The starting design is an antibody Fv modelled against the BRCT domain of DNA ligase from Thermus thermophilus.

Target sequence: KGGEALKGLTFVITGELSRPREEVKALLRRLGAKVTDSVSRKTSYLVVGENPGSKLEKARALGVPTLTEEELYRLLEARTGKKAEELV

Starting design: VH: QVQLQQSGPRLVRPSQTLSLTCAISGDSISKDYIQWSWIRQSPSRGLEWLGRTFYYEGFLNDYAVSVKSRITVNPDTSRNQFTLQLNSVTPEDTALYYCARIDAKSYGQGGVFDYWGQGTLVTVSS VL: QSALTQPASVSGSPGQSITISCTGTSSLVGIFFSLSWYQQHPDKAPKVLLYEVSKRASGVSSRFSGSKSGNTASLTISGLQAEDQADYHCSSVLFGNYYVFGGGTKLTVL

In silico complex, binder last:
Amino acid sequence: KGGEALKGLTFVITGELSRPREEVKALLRRLGAKVTDSVSRKTSYLVVGENPGSKLEKARALGVPTLTEEELYRLLEARTGKKAEELV
Amino acid sequence: QVQLQQSGPRLVRPSQTLSLTCAISGDSISKDYIQWSWIRQSPSRGLEWLGRTFYYEGFLNDYAVSVKSRITVNPDTSRNQFTLQLNSVTPEDTALYYCARIDAKSYGQGGVFDYWGQGTLVTVSS
Amino acid sequence: QSALTQPASVSGSPGQSITISCTGTSSLVGIFFSLSWYQQHPDKAPKVLLYEVSKRASGVSSRFSGSKSGNTASLTISGLQAEDQADYHCSSVLFGNYYVFGGGTKLTVL
């Protein structure tokens, strides 16, 4: 069901988001994603908040796509069929 | 002024290996955030990305699923060039082959193919 | 079958505006701004026109503009000129490391 919407995807978060990072990680995992602490070639998306660090440069070098927090929620809406407000 | 100059045979027999070389001037094959790709074009499939090589703590490669079992892209830093090898070719591999550069930093996510070689029409035929 | 669908051909008269569509998935078009457009004249390599959906590459005329709505991106050429007769390709990136091209659109200028 909704818990499989992100199956096979790996996320990394960098910088400050409008929501606590651990809440966003928990949401992503609840939807079936892996969430890791470092960017690798297996990373599907890097979620970029305010004041990102070295993870952004590594993502650029490896060609890992980046998401703003807004883009993340649009991805989640597309994959689940639910509005972002319902997911949090 | 980045320029990509292609070379290699234009006729290859079925079951043999297609080999092409792309020589780079005005840039370095190991430059940060720059990736080097092969793309082919045919009437039946249009433009088709085949694979890339790039440097990040060593050279890395990614290949399109459709050719992954047959393709190798080899960087050569001493000659500032990279090669395409496509094994076990069939007439369906007949295409115009391009090498191209991707700038992964300047053009948003994933970058764009901002410099292209001149193209090499490779015919696979008996 | 390409994951990015373009019309096979489009035509227009000098001075008119035309639009070429490129339809894909939410991952290729709808959510991300990774969609690019290339112009290819006969016997020439493609040249990038637009990147990030709507940004013009250096030296590209303002007659070329881009937009998207839902899962469809659009290239609009205003003030059509004879030299605009070419093939046009959209392109995007899946998972940051798999490049996809549309099937291409042949633009004919009367």
């Amino acid at each position: 069901k909704g818990g499989e919407a992100l199956k096979g995807l790996t996320f990394v978060i960098t910088g400050e988001l409008s929501r606590p990072r651990e809440e966003v990680k928990a949401l992503l995992r609840r939807l079936g994603a892996k969430v890791t602490d470092s960017v690798s070639r297996k990373t599907s998306y890097l979620v970029v908040g305010e004041n990102p660090g070295s993870k952004l440069e590594k993502a650029r070098a490896l060609g890992v796509p980046t998401l703003t927090e807004e883009e993340l929620y649009r991805l989640l809406e597309a994959r689940t069929g639910k509005k972002a407000e319902e997911l949090v | 002024q980045v320029q990509l100059q292609q070379s290699g045979p234009r006729l290859v027999r079925p079951s043999q290996t297609l080999s092409l070389t792309c020589a780079i001037s005005g840039d370095s094959i190991s430059k940060d955030y720059i990736q080097w790709s092969w793309i082919r074009q045919s009437p039946s499939r249009g433009l088709e990305w085949l694979g890339r090589t790039f440097y990040y703590e060593g050279f890395l490669n990614d290949y399109a699923v459709s050719v992954k079992s047959r393709i190798t892209v080899n960087p050569d830093t001493s000659r500032n060039q990279f090669t395409l090898q496509l094994n076990s070719v069939t007439p369906e591999d007949t295409a115009l082959y391009y090498c191209a550069r991707i700038d992964a930093k300047s053009y948003g996510q994933g970058g764009v193919f901002d410099y292209w070689g001149q193209g090499t029409l490779v015919t696979v035929s008996s | 079958q390409s994951a990015l669908t373009q019309p096979a051909s489009v035509s227009g008269s000098p001075g008119q505006s035309i639009t070429i569509s490129c339809t894909g998935t939410s991952s290729l078009v709808g959510i991300f701004f990774s969609l690019s457009w290339y112009q290819q004249h006969p016997d020439k390599a493609p040249k990038v026109l637009l990147y990030e959906v709507s940004k013009r590459a250096s030296g590209v005329s303002s007659r070329f503009s881009g937009s998207k709505s839902g899962n469809t991106a659009s290239l609009t050429i205003s003030g059509l000129q004879a030299e605009d007769q070419a093939d046009y390709h959209c392109s995007s990136v899946l998972f940051g490391n798999y490049y996809v091209f549309g099937g291409g659109t042949k633009l004919t200028v009367l």

Binder residues are marked VH or VL and numbered sequentially along each chain; unmarked residues belong to the target. All structures and effects on binding are computed, not measured, and reflect how a structure prediction model judges the interface.

VH Tyr33 and VH Tyr56 lie along the target helix spanning Glu57 to Leu62. In the target's loops, Arg41 forms a salt bridge with VH Asp62, and the Thr66 backbone hydrogen-bonds to VH Gln109. The VL side is largely hydrophobic: VL Ile31 rests against Arg74 and Leu75 in another helix, VL Phe32 against Tyr45 and Leu67, and VL Phe95 against Leu9. Each trial is compared with the parent sequence, the best design up to that point.

Q: What happens on swapping VL serine 27 to phenylalanine, in CDR-L1?

A: Predicted affinity is about the same, and the parent sequence stands. The serine has no stable partner, whereas the ring reaches Leu75 and Arg79. However, VH Phe54 leaves Leu62 and VL Phe95 leaves Leu9, which may cancel the gain.

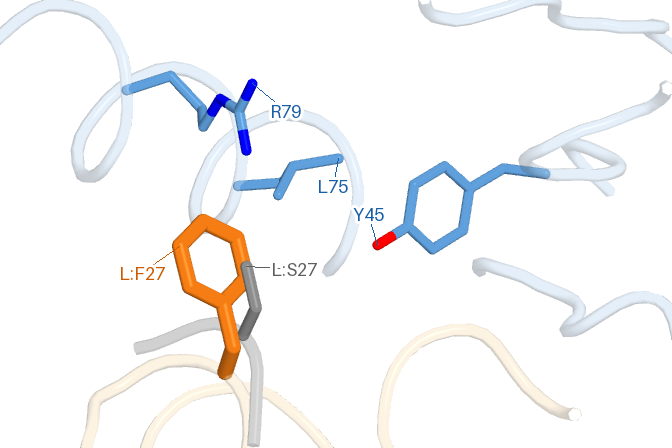
VL serine 27 to phenylalanine, with the old side chain gray, the new one orange, and target Tyr45, Leu75 and Arg79 blue. Throughout, dashed lines are the polar contacts of just the one model drawn; the text follows the consensus of the predictions, so the two can differ.

Q: How does VL isoleucine 31 to tryptophan fare, in the same loop?

A: Predicted affinity decreases sharply, and the swap is dropped. The isoleucine sits against Arg74 and Leu75, but the tryptophan variant cannot be placed reliably. The large indole may not fit, though there are no dependable contacts to confirm this.

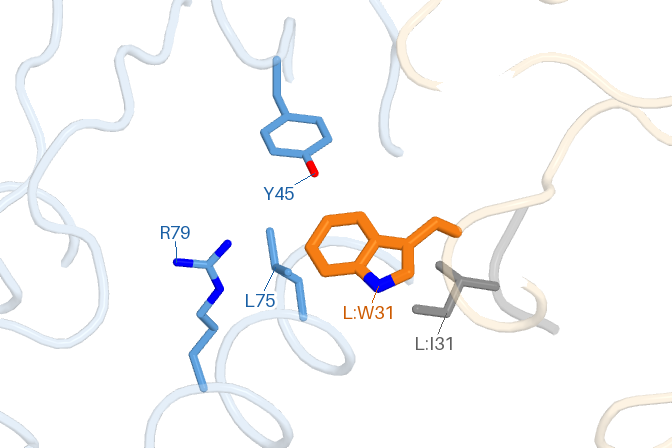
VL isoleucine 31 to tryptophan near target Tyr45, Leu75 and Arg79, with the old binder overlaid on the new pose.

Q: What about VL serine 26 to phenylalanine, also in CDR-L1?

A: This is a poorer predicted binder and is set aside. The serine grazes Ala78, while the ring finds no lasting partner. Nearby contacts rearrange: VL Val29 and VL Phe33 gain some, but VL Ile31 loses Leu75 and VL Phe32 loses Tyr45. The ring may disturb the loop without burying itself.

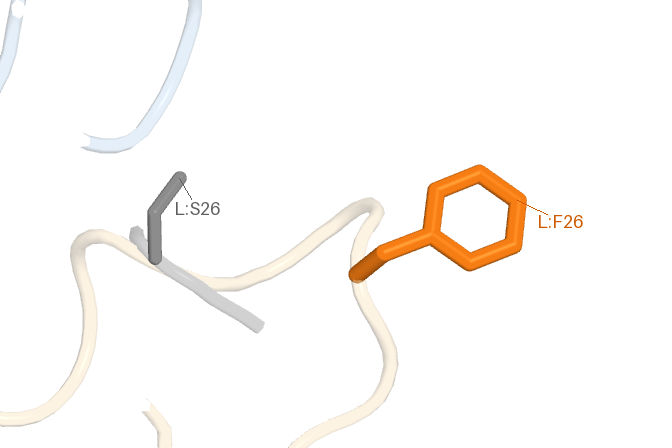
VL serine 26 to phenylalanine, with the old binder overlaid on the new pose and no target residue near enough to draw.

Q: What comes of pairing VH asparagine 61 to tryptophan, in CDR-H2, with VL glycine 96 to threonine, in CDR-L3?

A: The predicted effect is neutral, so neither is kept. VH residue 61 hydrogen-bonds to Arg41 through its backbone, which either side chain allows. The glycine's faint contacts with Gly63 and Pro65 disappear, and VL Phe33 takes over Leu67 from VL Phe32.

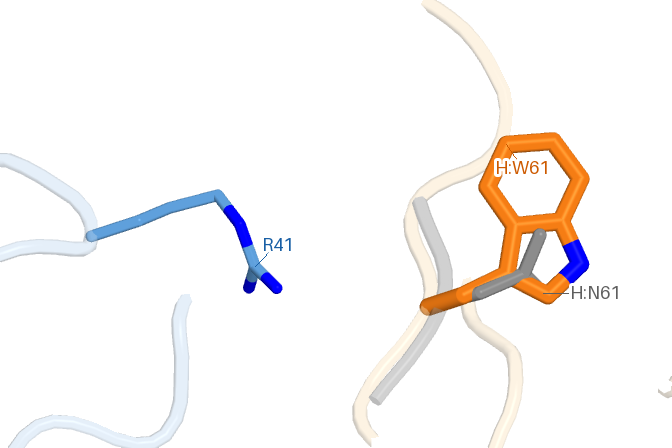
VH asparagine 61 to tryptophan beside target Arg41.

Q: And VH phenylalanine 54 to leucine, in CDR-H2, with VL asparagine 97 to proline, in CDR-L3?

A: Predicted affinity increases slightly, and both enter the parent sequence. Leucine keeps the hydrophobic contact with Leu62, while VL residue 97 goes from brushing Gly63 to brushing Arg41. The pose shifts: VH Arg52 hydrogen-bonds to the Leu62 backbone and VL Val93 meets Pro65, though losses include the bond from VH Asn61 to Arg41. The benefit may lie in this reseating, and neither swap can be credited alone.

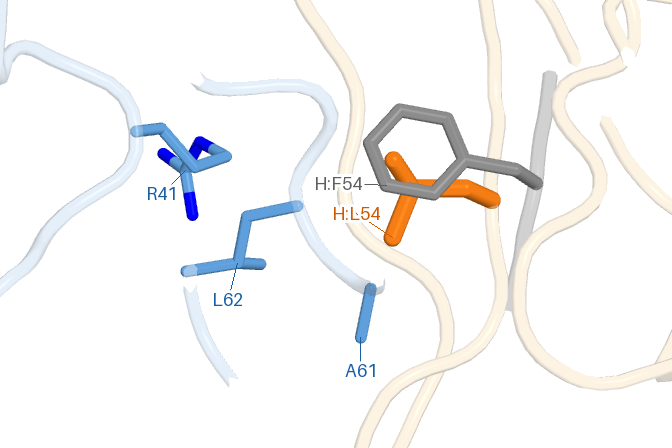
VH phenylalanine 54 to leucine among target Arg41, Ala61 and Leu62.

Q: What follows from VH glutamine 109 to serine, in CDR-H3, plus VL proline 97 to glutamine?

A: The pair is predicted to impair binding and is discarded. Serine keeps the hydrogen bond to the Thr66 backbone but lacks the longer side chain's close fit against that residue. VL residue 97 still only skims Arg41. The recently gained VH Arg52 and VL Val93 contacts vanish, suggesting that the reseating is partly undone.

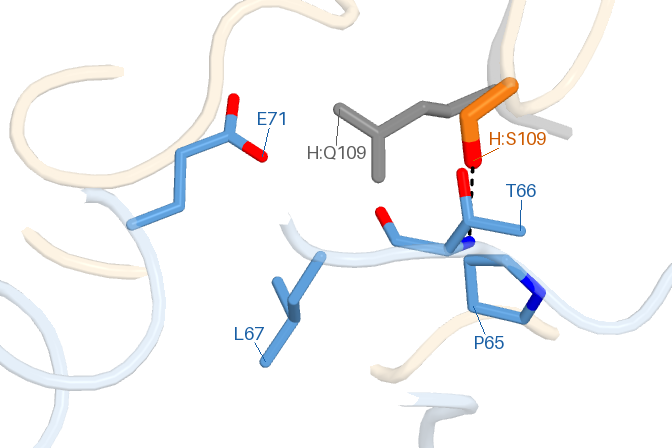
VH glutamine 109 to serine with target Pro65, Thr66, Leu67 and Glu71.

Q: How does the interface respond to VH tyrosine 33 to lysine, in CDR-H1?

A: The predicted effect is negative, so tyrosine stays. It hydrogen-bonds to Glu57 and lies against Arg60 and Ala61. Lysine reaches all three and forms a salt bridge with Glu57, but brings its positive charge close to Arg60. That repulsion and the loss of the broad ring probably outweigh the new pairing.

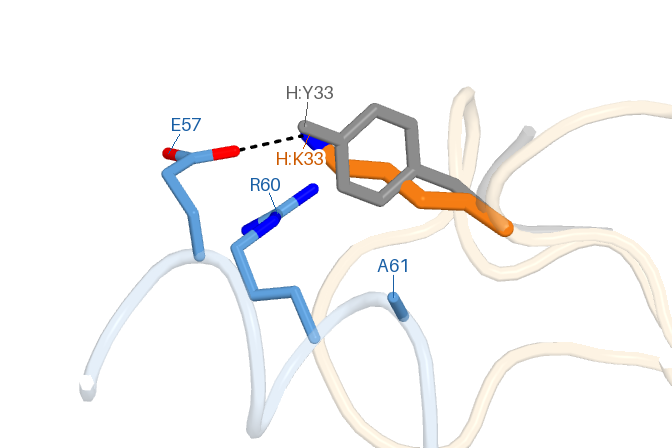
VH tyrosine 33 to lysine beside target Glu57, Arg60 and Ala61.

Q: What does VL phenylalanine 95 to proline do, in CDR-L3?

A: It is predicted to improve binding and joins the parent sequence. Both residues contact Leu9, Ser44 and Tyr45, so local contacts do not explain the result. Proline restricts the backbone and may hold the loop in a useful shape. VH Asn61 also regains its bond to Arg41.

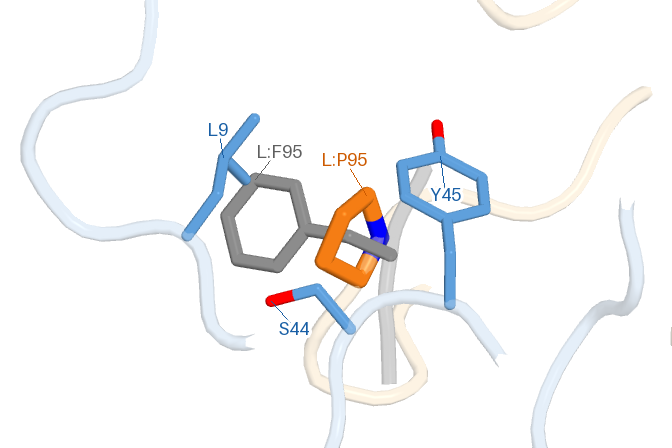
VL phenylalanine 95 to proline against target Leu9, Ser44 and Tyr45.

Q: What if VH glutamine 35 to phenylalanine, in CDR-H1, is combined with VH glutamine 109 to asparagine and VL isoleucine 31 to valine?

A: Predicted affinity increases, and all three are carried forward. VH Gln35 only grazes Gly63, whereas the ring settles onto Ala61 and Gly63, small residues that leave room for it. VH Gln109 is only loosely engaged in this parent sequence, while asparagine hydrogen-bonds to both the backbone and side chain of Thr66. VL residue 31 goes from no stable contact to a light touch on Tyr45. The VH swaps look the likelier contributors, but neither is tested alone.

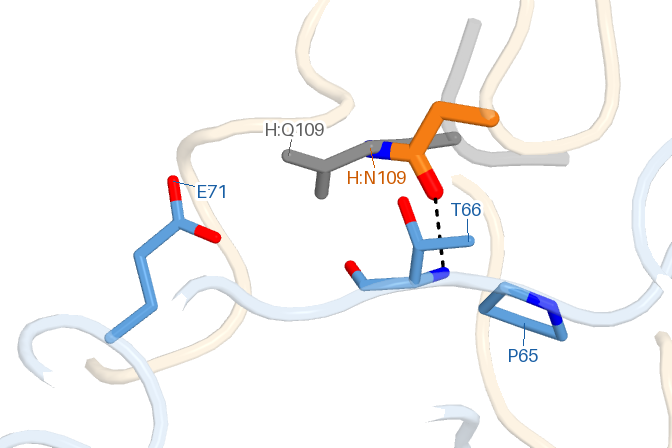
VH glutamine 109 to asparagine with target Pro65, Thr66 and Glu71.

Q: How does VL phenylalanine 33 to histidine fare, in CDR-L1?

A: Predicted binding hardly changes, and phenylalanine is retained. Histidine keeps the contact with Glu71, adds Thr66 and Leu67, and hydrogen-bonds to the Thr66 backbone. The cost of taking a polar ring out of water may offset these additions.

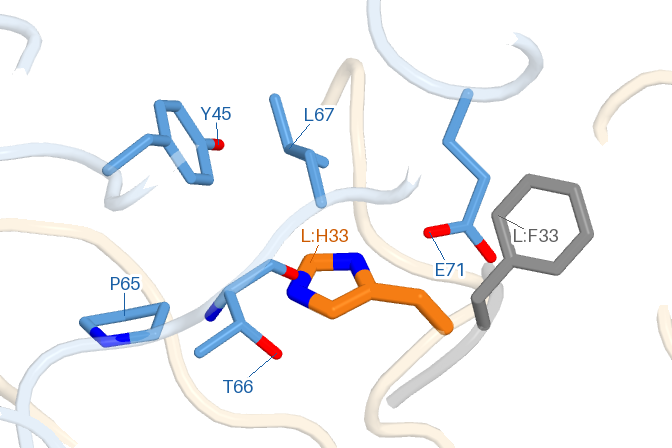
VL phenylalanine 33 to histidine among target Tyr45, Pro65, Thr66, Leu67 and Glu71.

Q: What about VH leucine 60 to aspartate, in CDR-H2, with VL valine 31 to isoleucine?

A: Predicted affinity holds level, and the parent sequence is unchanged. Aspartate stays against Arg41, as leucine does, and adds a salt bridge. Isoleucine trades a faint touch on Tyr45 for Arg74 and Ala78. Since Arg41 already pairs with VH Asp62, a second acid may add little.

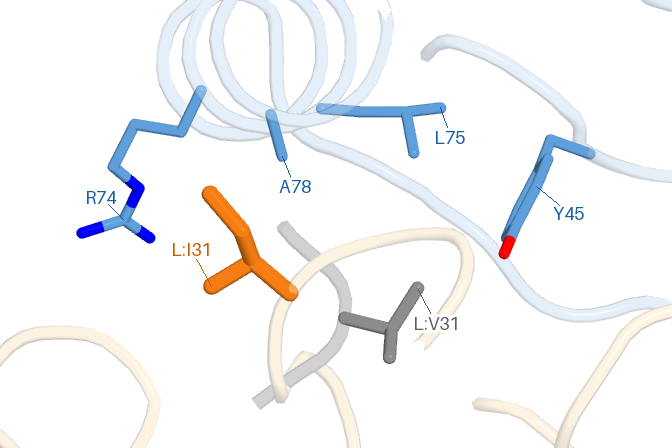
VL valine 31 to isoleucine near target Tyr45, Arg74, Leu75 and Ala78.

Q: What results from VH alanine 104 to threonine, in CDR-H3?

A: The variant is a comparable predicted binder and is not adopted. Alanine just reaches Arg60, while threonine sits against it and hydrogen-bonds to its backbone. That bond may merely replace one to water.

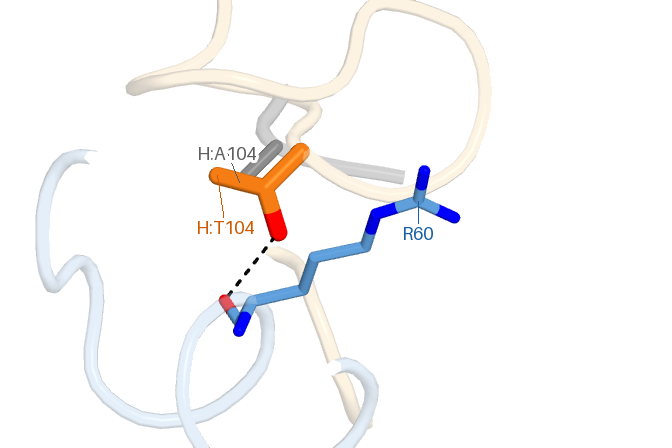
VH alanine 104 to threonine beside target Arg60.

Q: And VL valine 31 to leucine?

A: The predicted effect is negligible, so valine remains. Leucine makes fuller contact with Tyr45 than valine does. With valine, isoleucine and leucine all tolerated, this position seems to accept a range of medium-sized aliphatic side chains.

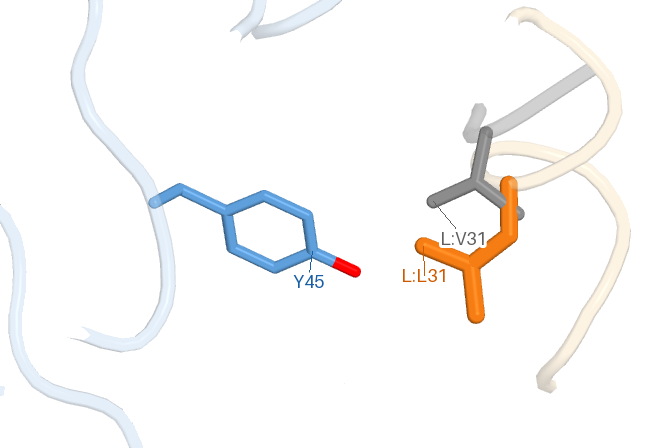
VL valine 31 to leucine beside target Tyr45.

Q: What happens with VL leucine 28 to aspartate, in CDR-L1?

A: This makes a better predicted binder, and the swap is kept. Leucine has no steady partner, but aspartate forms a salt bridge with Arg79, hydrogen-bonds to Tyr45 and rests against Leu75. Neighbouring VL Ser27 now meets Ala78 and Arg79. The carboxylate plausibly anchors the loop to both the helix and the strand bearing Tyr45.

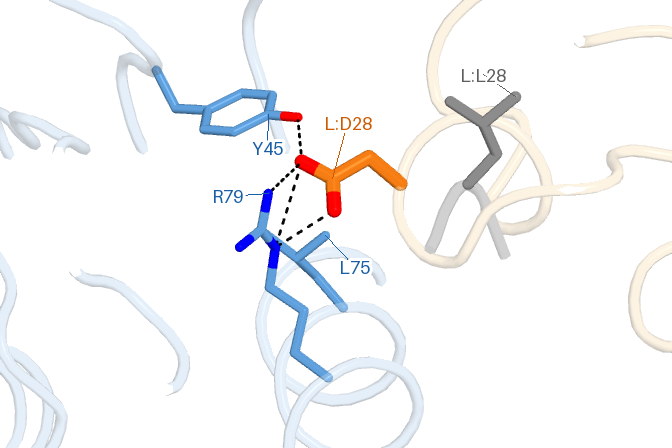
VL leucine 28 to aspartate with target Tyr45, Leu75 and Arg79.

The best design of the series is a far better predicted binder than the start, with a confidently modelled interface. It carries VH Phe35, VH Leu54, VH Asn109, VL Asp28, VL Val31, VL Pro95 and VL Pro97.

Final design: VH: QVQLQQSGPRLVRPSQTLSLTCAISGDSISKDYIFWSWIRQSPSRGLEWLGRTLYYEGFLNDYAVSVKSRITVNPDTSRNQFTLQLNSVTPEDTALYYCARIDAKSYGNGGVFDYWGQGTLVTVSS VL: QSALTQPASVSGSPGQSITISCTGTSSDVGVFFSLSWYQQHPDKAPKVLLYEVSKRASGVSSRFSGSKSGNTASLTISGLQAEDQADYHCSSVLPGPYYVFGGGTKLTVL

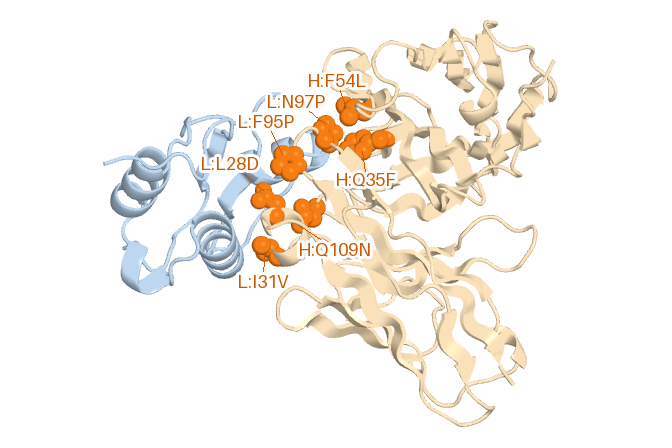
The whole final complex, with the target pale blue, the binder pale orange, and side chains that differ from the start as orange spheres.

Against this target, the predictions favor aromatic side chains along the stretch from Glu57 to Gly63, supplied by VH Tyr33, VH Phe35 and VH Tyr56. Polar links surround them: VH Arg52 to the Leu62 backbone, acidic VH Asp62 to Arg41, and the short amide of VH Asn109 to Thr66. Support for VH Phe35 and VH Asn109 comes only from a combined trial.

Around Tyr45 and the helix from Glu71 to Arg79, they favor aspartate at VL 28, a modest aliphatic residue at VL 31, a ring at VL 33 and proline at VL 95, with framework VL Lys68 pairing with Glu71. They disfavor tryptophan at VL 31, phenylalanine at VL 26 and lysine at VH 33, beside Arg60. Extra contacts alone often leave predicted affinity unchanged, and a new charge appears most useful where it meets an unclaimed partner with no like charge close by.